**Nanobody mutations against a TNase-like domain from Bacillaceae, candidate by candidate**

The feature to notice first on this target is a phenylalanine in an exposed loop, which the starting nanobody surrounds with residues from all three CDRs and the framework. The target is a TNase-like domain-containing protein from Bacillaceae. Every structure and every binding outcome below was computed, and none was measured in a lab.

Target sequence: MQPYFYNAECIGVTDGDTCTVKIDVGFGFSTIQKLRFLGVNTPERHVEGYEEATQFTEDKILNKEIIINTHKKDAFGRWLADIYYKEDDAYRSLNEDLLTNELAVVYK
Starting nanobody: QVQLQESGGGLVQAGGSLRLSCAASGRISSNAIFGWFRQAPGKEREFVAAIRLADGSTNYADSVKGRFTISRDNAKNTVYLQMNSLKPEDTAVYYCAALLFPRPLQPQKYWGQGTQVTVSS

Predicted structure:
Amino acid sequence: MQPYFYNAECIGVTDGDTCTVKIDVGFGFSTIQKLRFLGVNTPERHVEGYEEATQFTEDKILNKEIIINTHKKDAFGRWLADIYYKEDDAYRSLNEDLLTNELAVVYK
Amino acid sequence: QVQLQESGGGLVQAGGSLRLSCAASGRISSNAIFGWFRQAPGKEREFVAAIRLADGSTNYADSVKGRFTISRDNAKNTVYLQMNSLKPEDTAVYYCAALLFPRPLQPQKYWGQGTQVTVSS
């Protein structure tokens, strides 16, 4: 098992590439963390496409249990992360789905 | 390396009380979480109670709520389990455990060797 994978619940979506999750750390305790989706950039508020990307992310993960792979914190205190959600008995990468649905551009 | 040492186990009559202690040695960060688990003969180890050292918040198994109290003494790196209104069903080896966070979000679990609690009817 990779040590950076966590079961989490998405408890808020800020925009298409940013959310807030609740992570179970054991013994009945959890931590609330902000995530920035690794490798993708969705439109910011006031930019064309913002609402579509935000709605897509909300539809897939808001108020649902997800699997996350965290890397490092950015300058704003958000964890850079890969997001995996369950659909049709399989896990899908939200990071990749945002790109393939043309809701995000690659961000390095 | 962290080591956990339990003490305070023993024989007690039903309805009685007992206080377990768990002393930790080694580097303990303020965000550590300590807990108690128990294992009766022939059964799987089960969660009893936990406390977060930073703010003192606690969690309890339903079977012990209202009877057991977990507490901390951060100056001594020690966690306590006050067990009141003991029942024969509470008979088990009680294990102290700790979750330490050498990296954020990545807990590492440590176990003590256990202390026997026996509740006679």

That loop residue is the target's Phe27. In the starting model, the binder's Ile33 (CDR1), Phe37 and Phe47 (framework), Ala50 (CDR2), and Ala97 and Leu99 (CDR3) all packed against it. Asn59 in CDR2 used its side chain to hydrogen-bond the backbone of target Phe27 and Gly28, while Arg52 lay on target Phe29. Further along CDR3, Phe101 met target Val25, Pro104 met Trp79, Leu105 sat among Tyr6, Ile23, Gln33 and Trp79, and Gln106 touched Tyr4. This design was the first current lead.

1. The first candidate carried one CDR3 mutation, Pro107Arg. It ranked better in silico and became the current lead. Pro107 had only grazed target Val25. Arg107 packed on Tyr6, formed a backbone hydrogen bond to it, and used its side chain to hydrogen-bond the backbone of Val25. Leu105 lost its contact with Gln33. The likely reason for the gain is that arginine's long, polar side chain can reach and hydrogen-bond where proline's cannot.

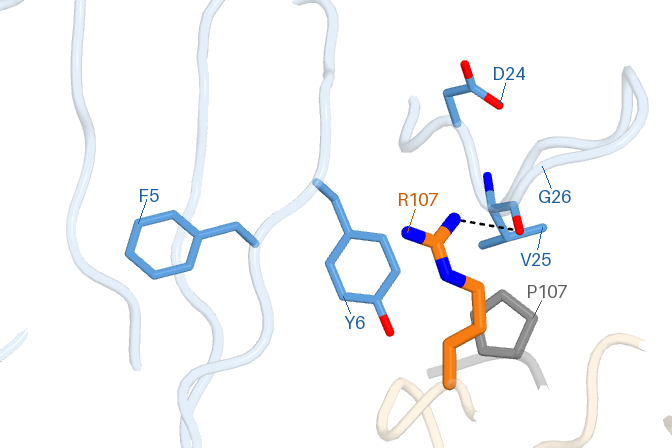
Close-up of Pro107Arg with target residues Phe5, Tyr6, Asp24, Val25 and Gly26; the old side chain is gray, the new one orange and the target blue. Dashes in these pictures mark polar contacts in a single prediction; the text counts only contacts that most of the models share.

2. Next came Gly35Leu/Arg103Pro/Pro104Ala/Arg107Ser. This candidate was predicted to weaken binding severely, so the lead stayed. Before the change, Arg107 held Tyr6 and Val25, Pro104 packed on Trp79, Gly35 in CDR1 skimmed Phe27, and Arg103 had no steady contact. The modelling gave no reliable placement for the new side chains. Serine is much shorter than arginine, which may have cost contacts, but four mutations together can't be separated.

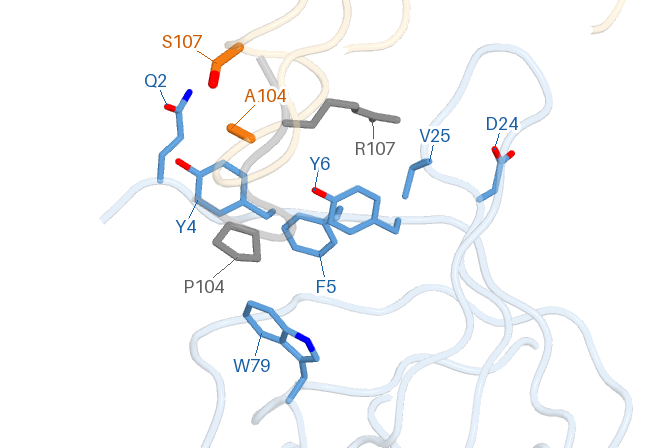
Close-up of Arg107Ser and Pro104Ala, laid onto the earlier design's pose, with target residues Gln2, Tyr4, Phe5, Tyr6, Asp24, Val25 and Trp79.

3. Ser57Phe/Leu99Gly/Leu105His changed one CDR2 and two CDR3 positions. The candidate underperformed the current lead by a wide margin in silico and was dropped. Leu99 had packed on target Gly26 and Phe27, and Leu105 on Tyr6, Ile23, Thr70 and Trp79; Ser57 only brushed Phe29. No trustworthy pose emerged for the variant. Glycine has no side chain to fill leucine's place, a plausible contributor, though the share of each mutation is unknown.

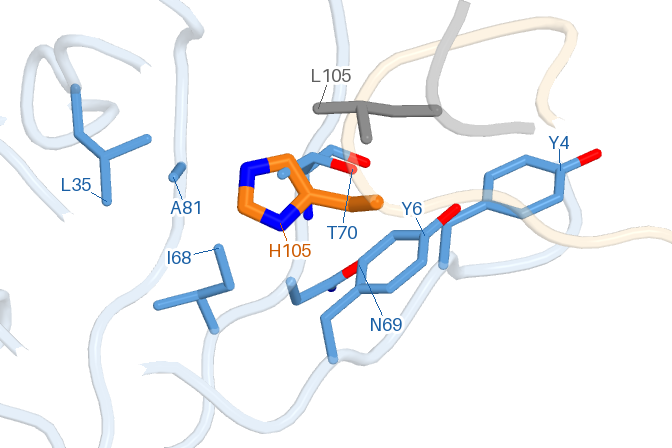
Close-up of Leu105His, laid onto the earlier design's pose, with target residues Tyr4, Tyr6, Leu35, Ile68, Asn69, Thr70 and Ala81.

4. Ile33Glu/Ala50Pro/Thr58Asp/Ala97Glu altered the surroundings of the phenylalanine loop. A large predicted loss followed, and the lead was kept. Ile33 had rested on target Phe27 and Phe29, Ala50 and Ala97 on Phe27, and Thr58 lightly on Phe29. The new residues could not be placed with confidence. Acidic side chains are probably a poor match for these greasy aromatic rings, although the proline may have contributed too.

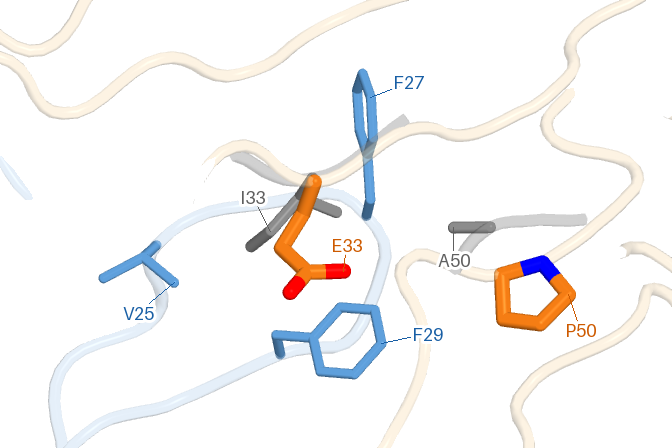
Close-up of Ile33Glu and Ala50Pro, laid onto the earlier design's pose, with target residues Val25, Phe27 and Phe29.

5. The following candidate combined Ile51Arg in CDR2 with Arg103Glu/Gln106Leu/Lys109Glu in CDR3. It outperformed the current lead in silico and replaced it. Arg103 had lacked a steady target contact; Glu103 formed a salt bridge with target Lys73 and packed on Trp79. Leu106 kept Gln106's contact with Tyr4 and added Trp79. Leu105 regained Gln33, while Arg107 gave up its backbone hydrogen bond to Tyr6. Arg51 still barely met Phe29, and Glu109 touched nothing. Placing a negative charge by Lys73 is a sensible explanation, but the mutations were not tested apart.

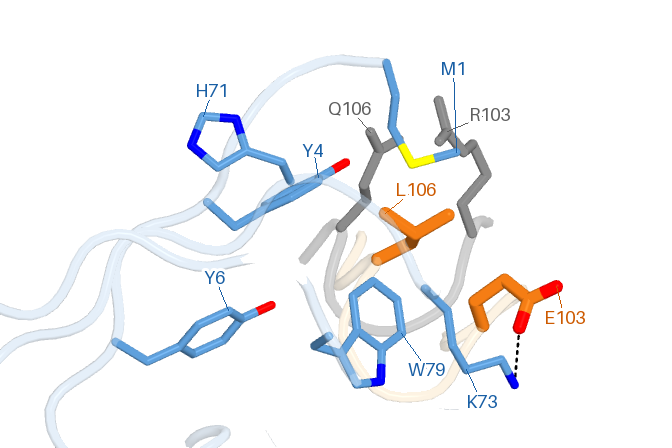
Close-up of Gln106Leu and Arg103Glu with target residues Met1, Tyr4, Tyr6, His71, Lys73 and Trp79.

6. Gly35Pro/Ser57Thr/Ala97Leu/Leu106Val was tried on the new lead. The combination was predicted to diminish binding greatly and was not carried forward. Ala97 had packed on target Phe27 and Leu106 on Tyr4 and Trp79, with Gly35 and Ser57 making only marginal contacts. The model lost any dependable arrangement. Leucine is bulkier than alanine and may have crowded the spot beside Phe27, but nothing here isolates it.

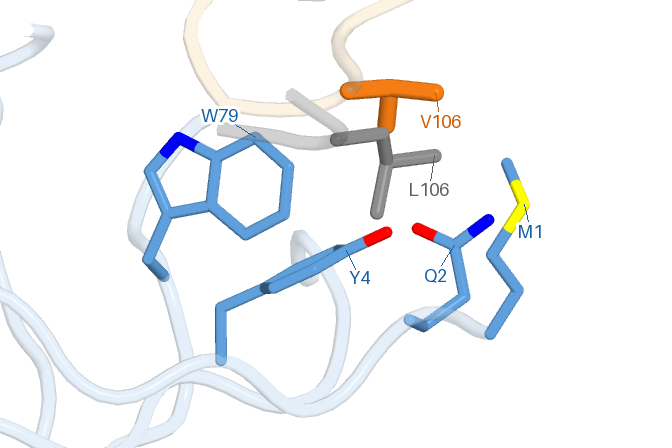
Close-up of Leu106Val with target residues Met1, Gln2, Tyr4 and Trp79.

7. Leu105Met was a single CDR3 mutation. It ranked worse, so Leu105 stayed. Met105 kept the backbone hydrogen bond to target Tyr6 and the packing on Tyr6, Ile23, Thr70 and Trp79, losing only Gln33. The neighbors changed more: Glu103 lost both its salt bridge with Lys73 and its packing on Trp79, and Leu106 exchanged Trp79 for Pro3. Arg107's side chain gained a hydrogen bond to the backbone of Phe5. The lost salt bridge is a reasonable suspect for the decline.

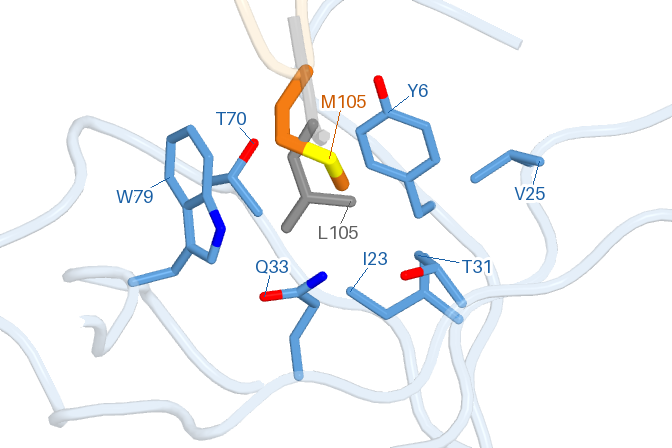
Close-up of Leu105Met with target residues Tyr6, Ile23, Val25, Thr31, Gln33, Thr70 and Trp79.

8. Leu106Gly tested the adjacent position by itself. The result was a predicted loss, and the lead was unchanged. Leu106 had packed on target Tyr4 and Trp79; Gly106 made only faint contact with Pro3, Tyr4 and Tyr6. Glu103 left Trp79, and Leu105 left Tyr6 and Ile23 while picking up Lys72. Arg107 gained backbone hydrogen bonds with Pro3 and Tyr6, evidently without compensating. Removing the side chain probably cost hydrophobic packing.

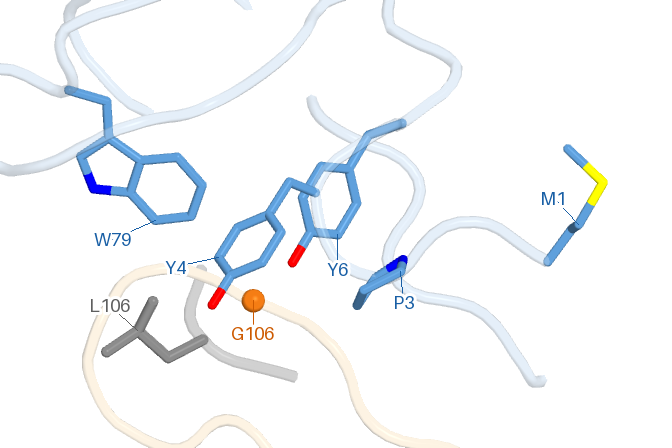
Close-up of Leu106Gly with target residues Met1, Pro3, Tyr4, Tyr6 and Trp79.

9. Pro104Leu, again alone, was predicted to weaken binding sharply, and the candidate was set aside. In the current lead Pro104 packed on target Gln33; Leu104 merely skimmed Trp79. Glu103 lost its Lys73 salt bridge and its Trp79 packing, and Phe101 let go of Val25, which Pro102 then contacted instead. Leucine is hydrophobic like proline, so polarity doesn't explain the drop; the disturbed neighbors may.

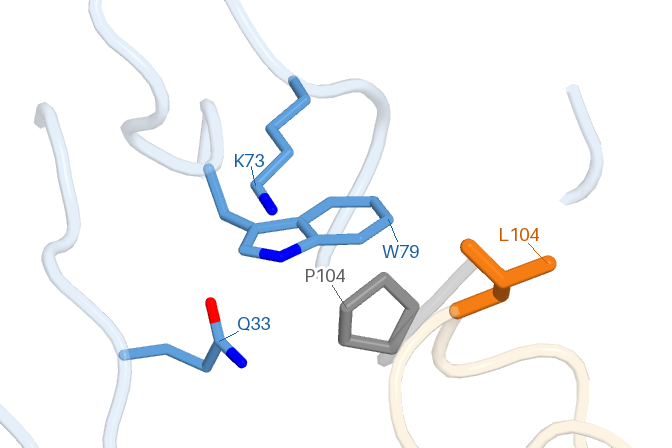
Close-up of Pro104Leu with target residues Gln33, Lys73 and Trp79.

10. Arg52Trp/Leu99Phe/Leu105Val/Arg107Tyr spread across CDR2 and CDR3. It ranked far worse than the current lead. Four working contacts were at stake: Arg52 on target Phe29, Leu99 on Gly26 and Phe27, Leu105 in its pocket around Tyr6 and Trp79, and Arg107 on Tyr6 and the Val25 backbone. The variant had no credible pose. Valine is smaller than leucine and may have filled the Leu105 site less well, but the blame can't be assigned.

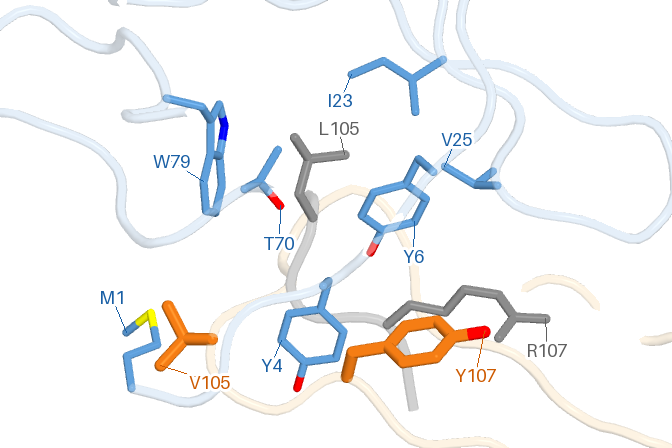
Close-up of Leu105Val and Arg107Tyr, laid onto the earlier design's pose, with target residues Met1, Tyr4, Tyr6, Ile23, Val25, Thr70 and Trp79.

11. Ala54Ser changed a CDR2 residue. Predicted binding was essentially unchanged, and the lead kept Ala54. Neither alanine nor serine had a steady target contact, which fits the flat outcome.

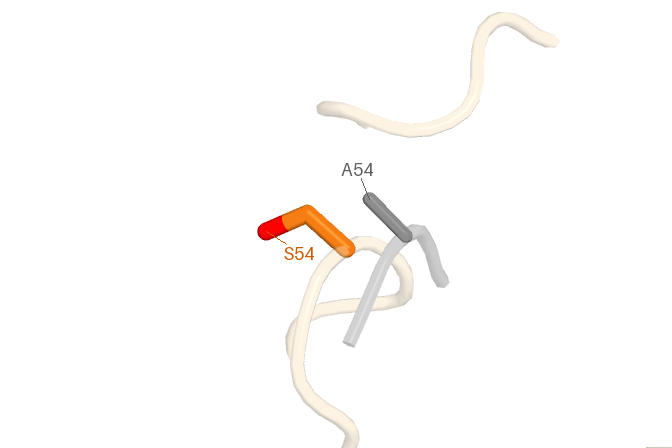
Close-up of Ala54Ser, with no target residue close enough to be drawn.

12. Phe34Met/Ala97Phe/Leu99Trp/Pro104Gln was the next candidate. In silico it underperformed heavily and was discarded. Ala97 and Leu99 had packed on target Phe27, Leu99 also on Gly26, and Pro104 on Gln33; Phe34 in CDR1 made slight contact with Phe27. No firm pose was found. Two much larger aromatic side chains may not have fitted around Phe27, though the other two mutations could also matter.

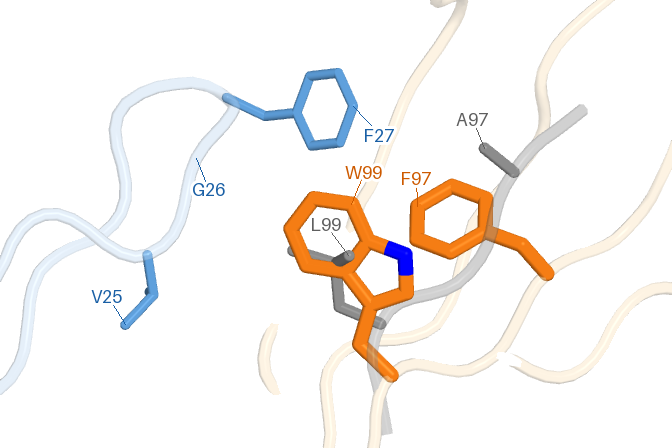
Close-up of Leu99Trp and Ala97Phe with target residues Val25, Gly26 and Phe27.

13. Arg52Lys/Leu106Gln/Arg107Pro/Glu109Met followed. A steep predicted loss left the lead in place. Arg52 had packed on target Phe29, Leu106 on Tyr4 and Trp79, and Arg107 on Tyr6 with its side-chain hydrogen bond to the Val25 backbone; Glu109 was idle. The model offered no settled interface. Arg107Pro undid the mutation that had helped alone in the first candidate, so it probably contributed, in an unknown proportion.

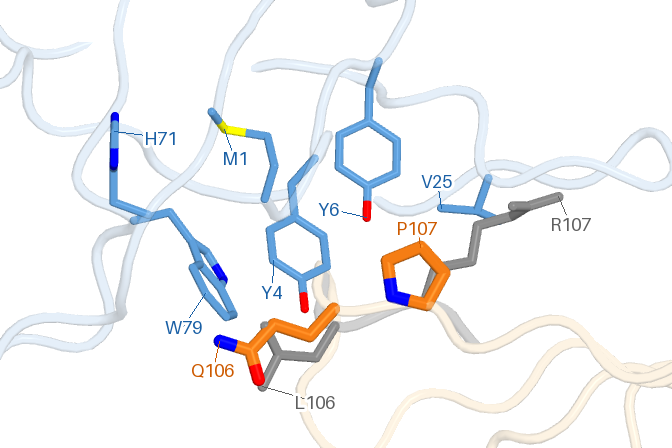
Close-up of Leu106Gln and Arg107Pro with target residues Met1, Tyr4, Tyr6, Val25, His71 and Trp79.

14. Gly35Pro/Thr58Ser/Asn59Asp touched CDR1 and CDR2. The candidate was predicted to bind far more weakly than the lead. Asn59's side chain had hydrogen-bonded the backbone of target Phe27 and Gly28 and packed on Gly28 and Phe29, whereas Gly35 and Thr58 were peripheral. The altered interface could not be resolved. Swapping a neutral amide for a charged acid may have upset those hydrogen bonds, but Gly35Pro is an equally open suspect.

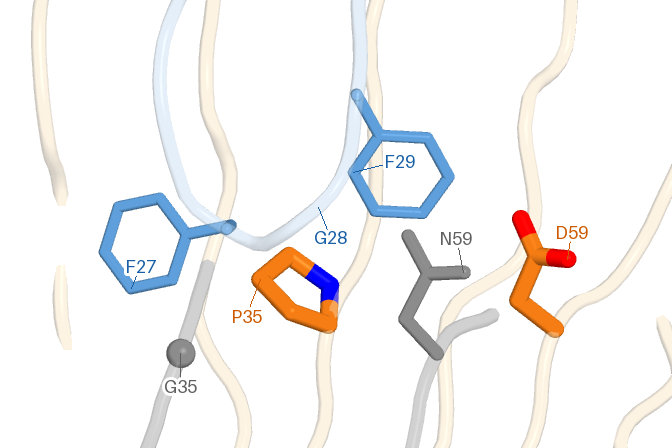
Close-up of Asn59Asp and Gly35Pro with target residues Phe27, Gly28 and Phe29.

15. Phe101Asn was a lone CDR3 mutation. It ranked far worse, and Phe101 was retained. The phenylalanine had packed on target Val25; with asparagine, no convincing pose remained. A small polar side chain is likely a weak substitute for an aromatic ring against valine.

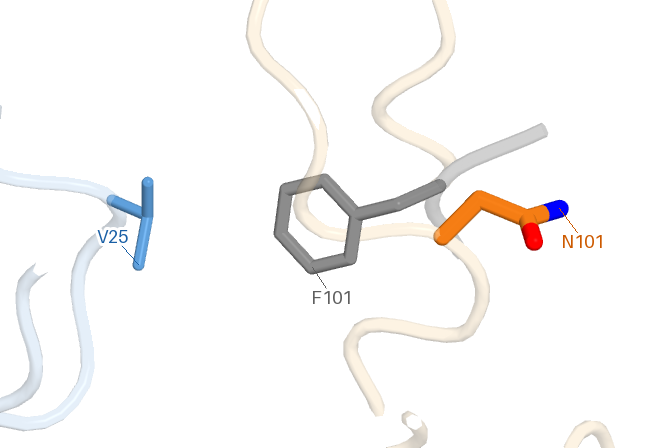
Close-up of Phe101Asn with target residue Val25.

16. Ile33Pro/Ala98Gly/Phe101Gln/Pro104Leu came next. Binding was predicted to fall dramatically, and nothing was carried forward. The lead's Ile33 had covered target Phe27 and Phe29, Phe101 packed on Val25, Pro104 on Gln33, and Ala98 scarcely met Phe27. The model again failed to commit to a binding mode. Pro104Leu had already been costly alone, so it may account for part of the loss.

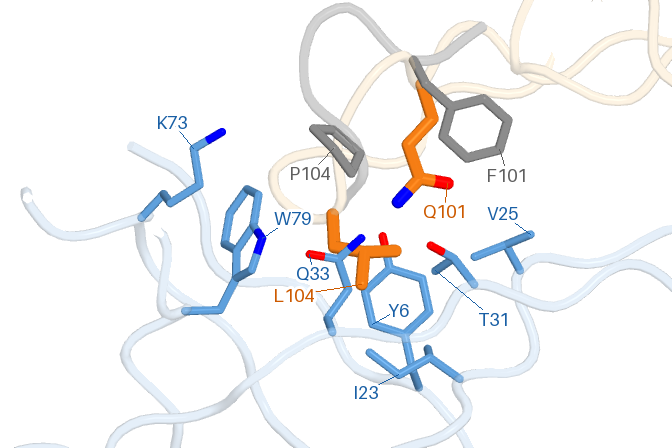
Close-up of Pro104Leu and Phe101Gln, laid onto the earlier design's pose, with target residues Tyr6, Ile23, Val25, Thr31, Gln33, Lys73 and Trp79.

17. Leu100Asn/Pro104Glu/Leu106Asp rewrote three CDR3 positions. This candidate was predicted to strengthen binding and became the current lead. Glu104 formed a salt bridge with target Lys73 and packed on Trp79, taking over both roles from Glu103, which lost them. Asp106 kept Tyr4 but not Trp79, Leu105 released Gln33, and residue 100 had no steady contact before or after. Glutamate's charge suits Lys73, yet the gain belongs to the trio as tested.

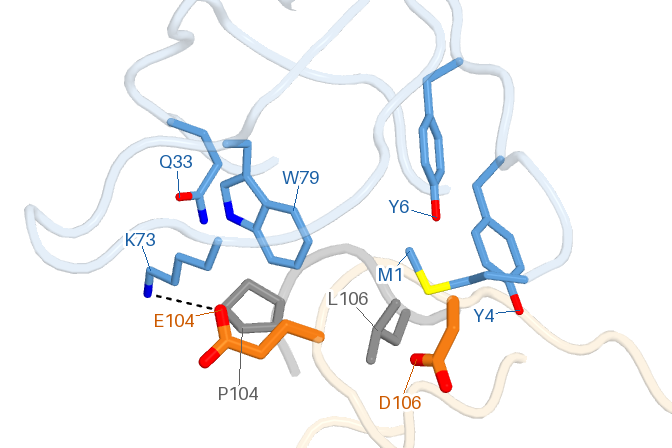
Close-up of Leu106Asp and Pro104Glu with target residues Met1, Tyr4, Tyr6, Gln33, Lys73 and Trp79.

18. Ala50Leu/Phe101Met/Glu104Trp/Asp106Met was built on that lead. It ranked much worse in silico, and the lead held. Ala50 had packed on target Phe27, Phe101 on Val25, Glu104 on Trp79 with its Lys73 salt bridge, and Asp106 on Tyr4. No believable pose replaced them. Tryptophan can't supply the negative charge that paired with Lys73, one probable cost among four mutations.

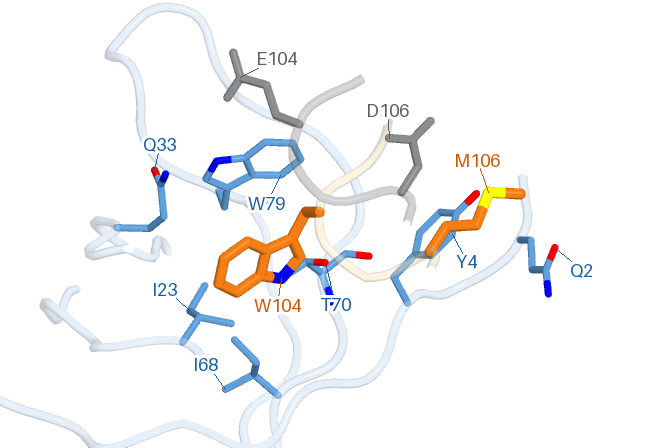
Close-up of Glu104Trp and Asp106Met, laid onto the earlier design's pose, with target residues Gln2, Tyr4, Ile23, Gln33, Ile68, Thr70 and Trp79.

The overall best was therefore the candidate with Leu100Asn/Pro104Glu/Leu106Asp, built on the earlier gains. It was predicted to bind far better than the starting design, with a confidently modelled interface.

Best design: QVQLQESGGGLVQAGGSLRLSCAASGRISSNAIFGWFRQAPGKEREFVAARRLADGSTNYADSVKGRFTISRDNAKNTVYLQMNSLKPEDTAVYYCAALNFPEELDRQEYWGQGTQVTVSS

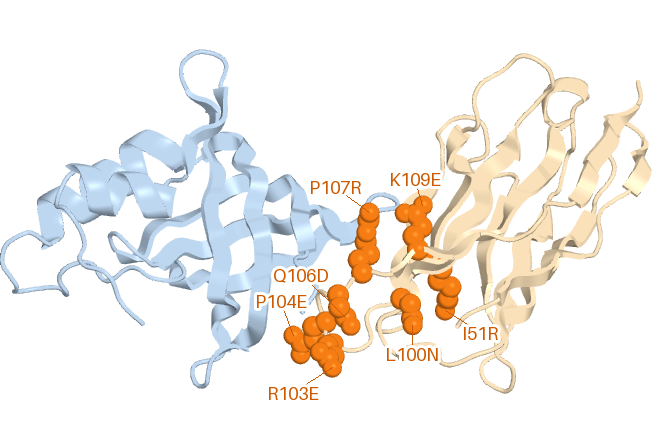
The whole final complex, with the target pale blue, the binder pale orange and the side chains that differ from the start shown as orange spheres.

What does this target want from a binder? The predictions favor a snug, mostly hydrophobic cradle for target Phe27: Ile33, Phe37, Phe47, Ala50, Ala97 and Leu99. Keep small residues at 50 and 97, and avoid acids at 33 and 97; those warnings come only from combined mutations. Asn59 is worth keeping for its hydrogen bonds to the loop backbone, and Arg52 for its contact with Phe29, with the same caveat.

In CDR3, the clearest evidence comes from single mutations. They favor Phe101 against Val25, Leu105 over methionine in the pocket around Tyr6 and Trp79, and Arg107 over proline beside Tyr6. Position 106 appears to need a side chain that reaches Tyr4: glycine alone did worse, while leucine and aspartate each appeared in improved combinations. Near Lys73, the predictions favor a glutamate at 103 or 104, though never isolated. Leucine at 104 is best avoided, at least in the setting where it was tested. Ala54 looks free to vary, at least to serine.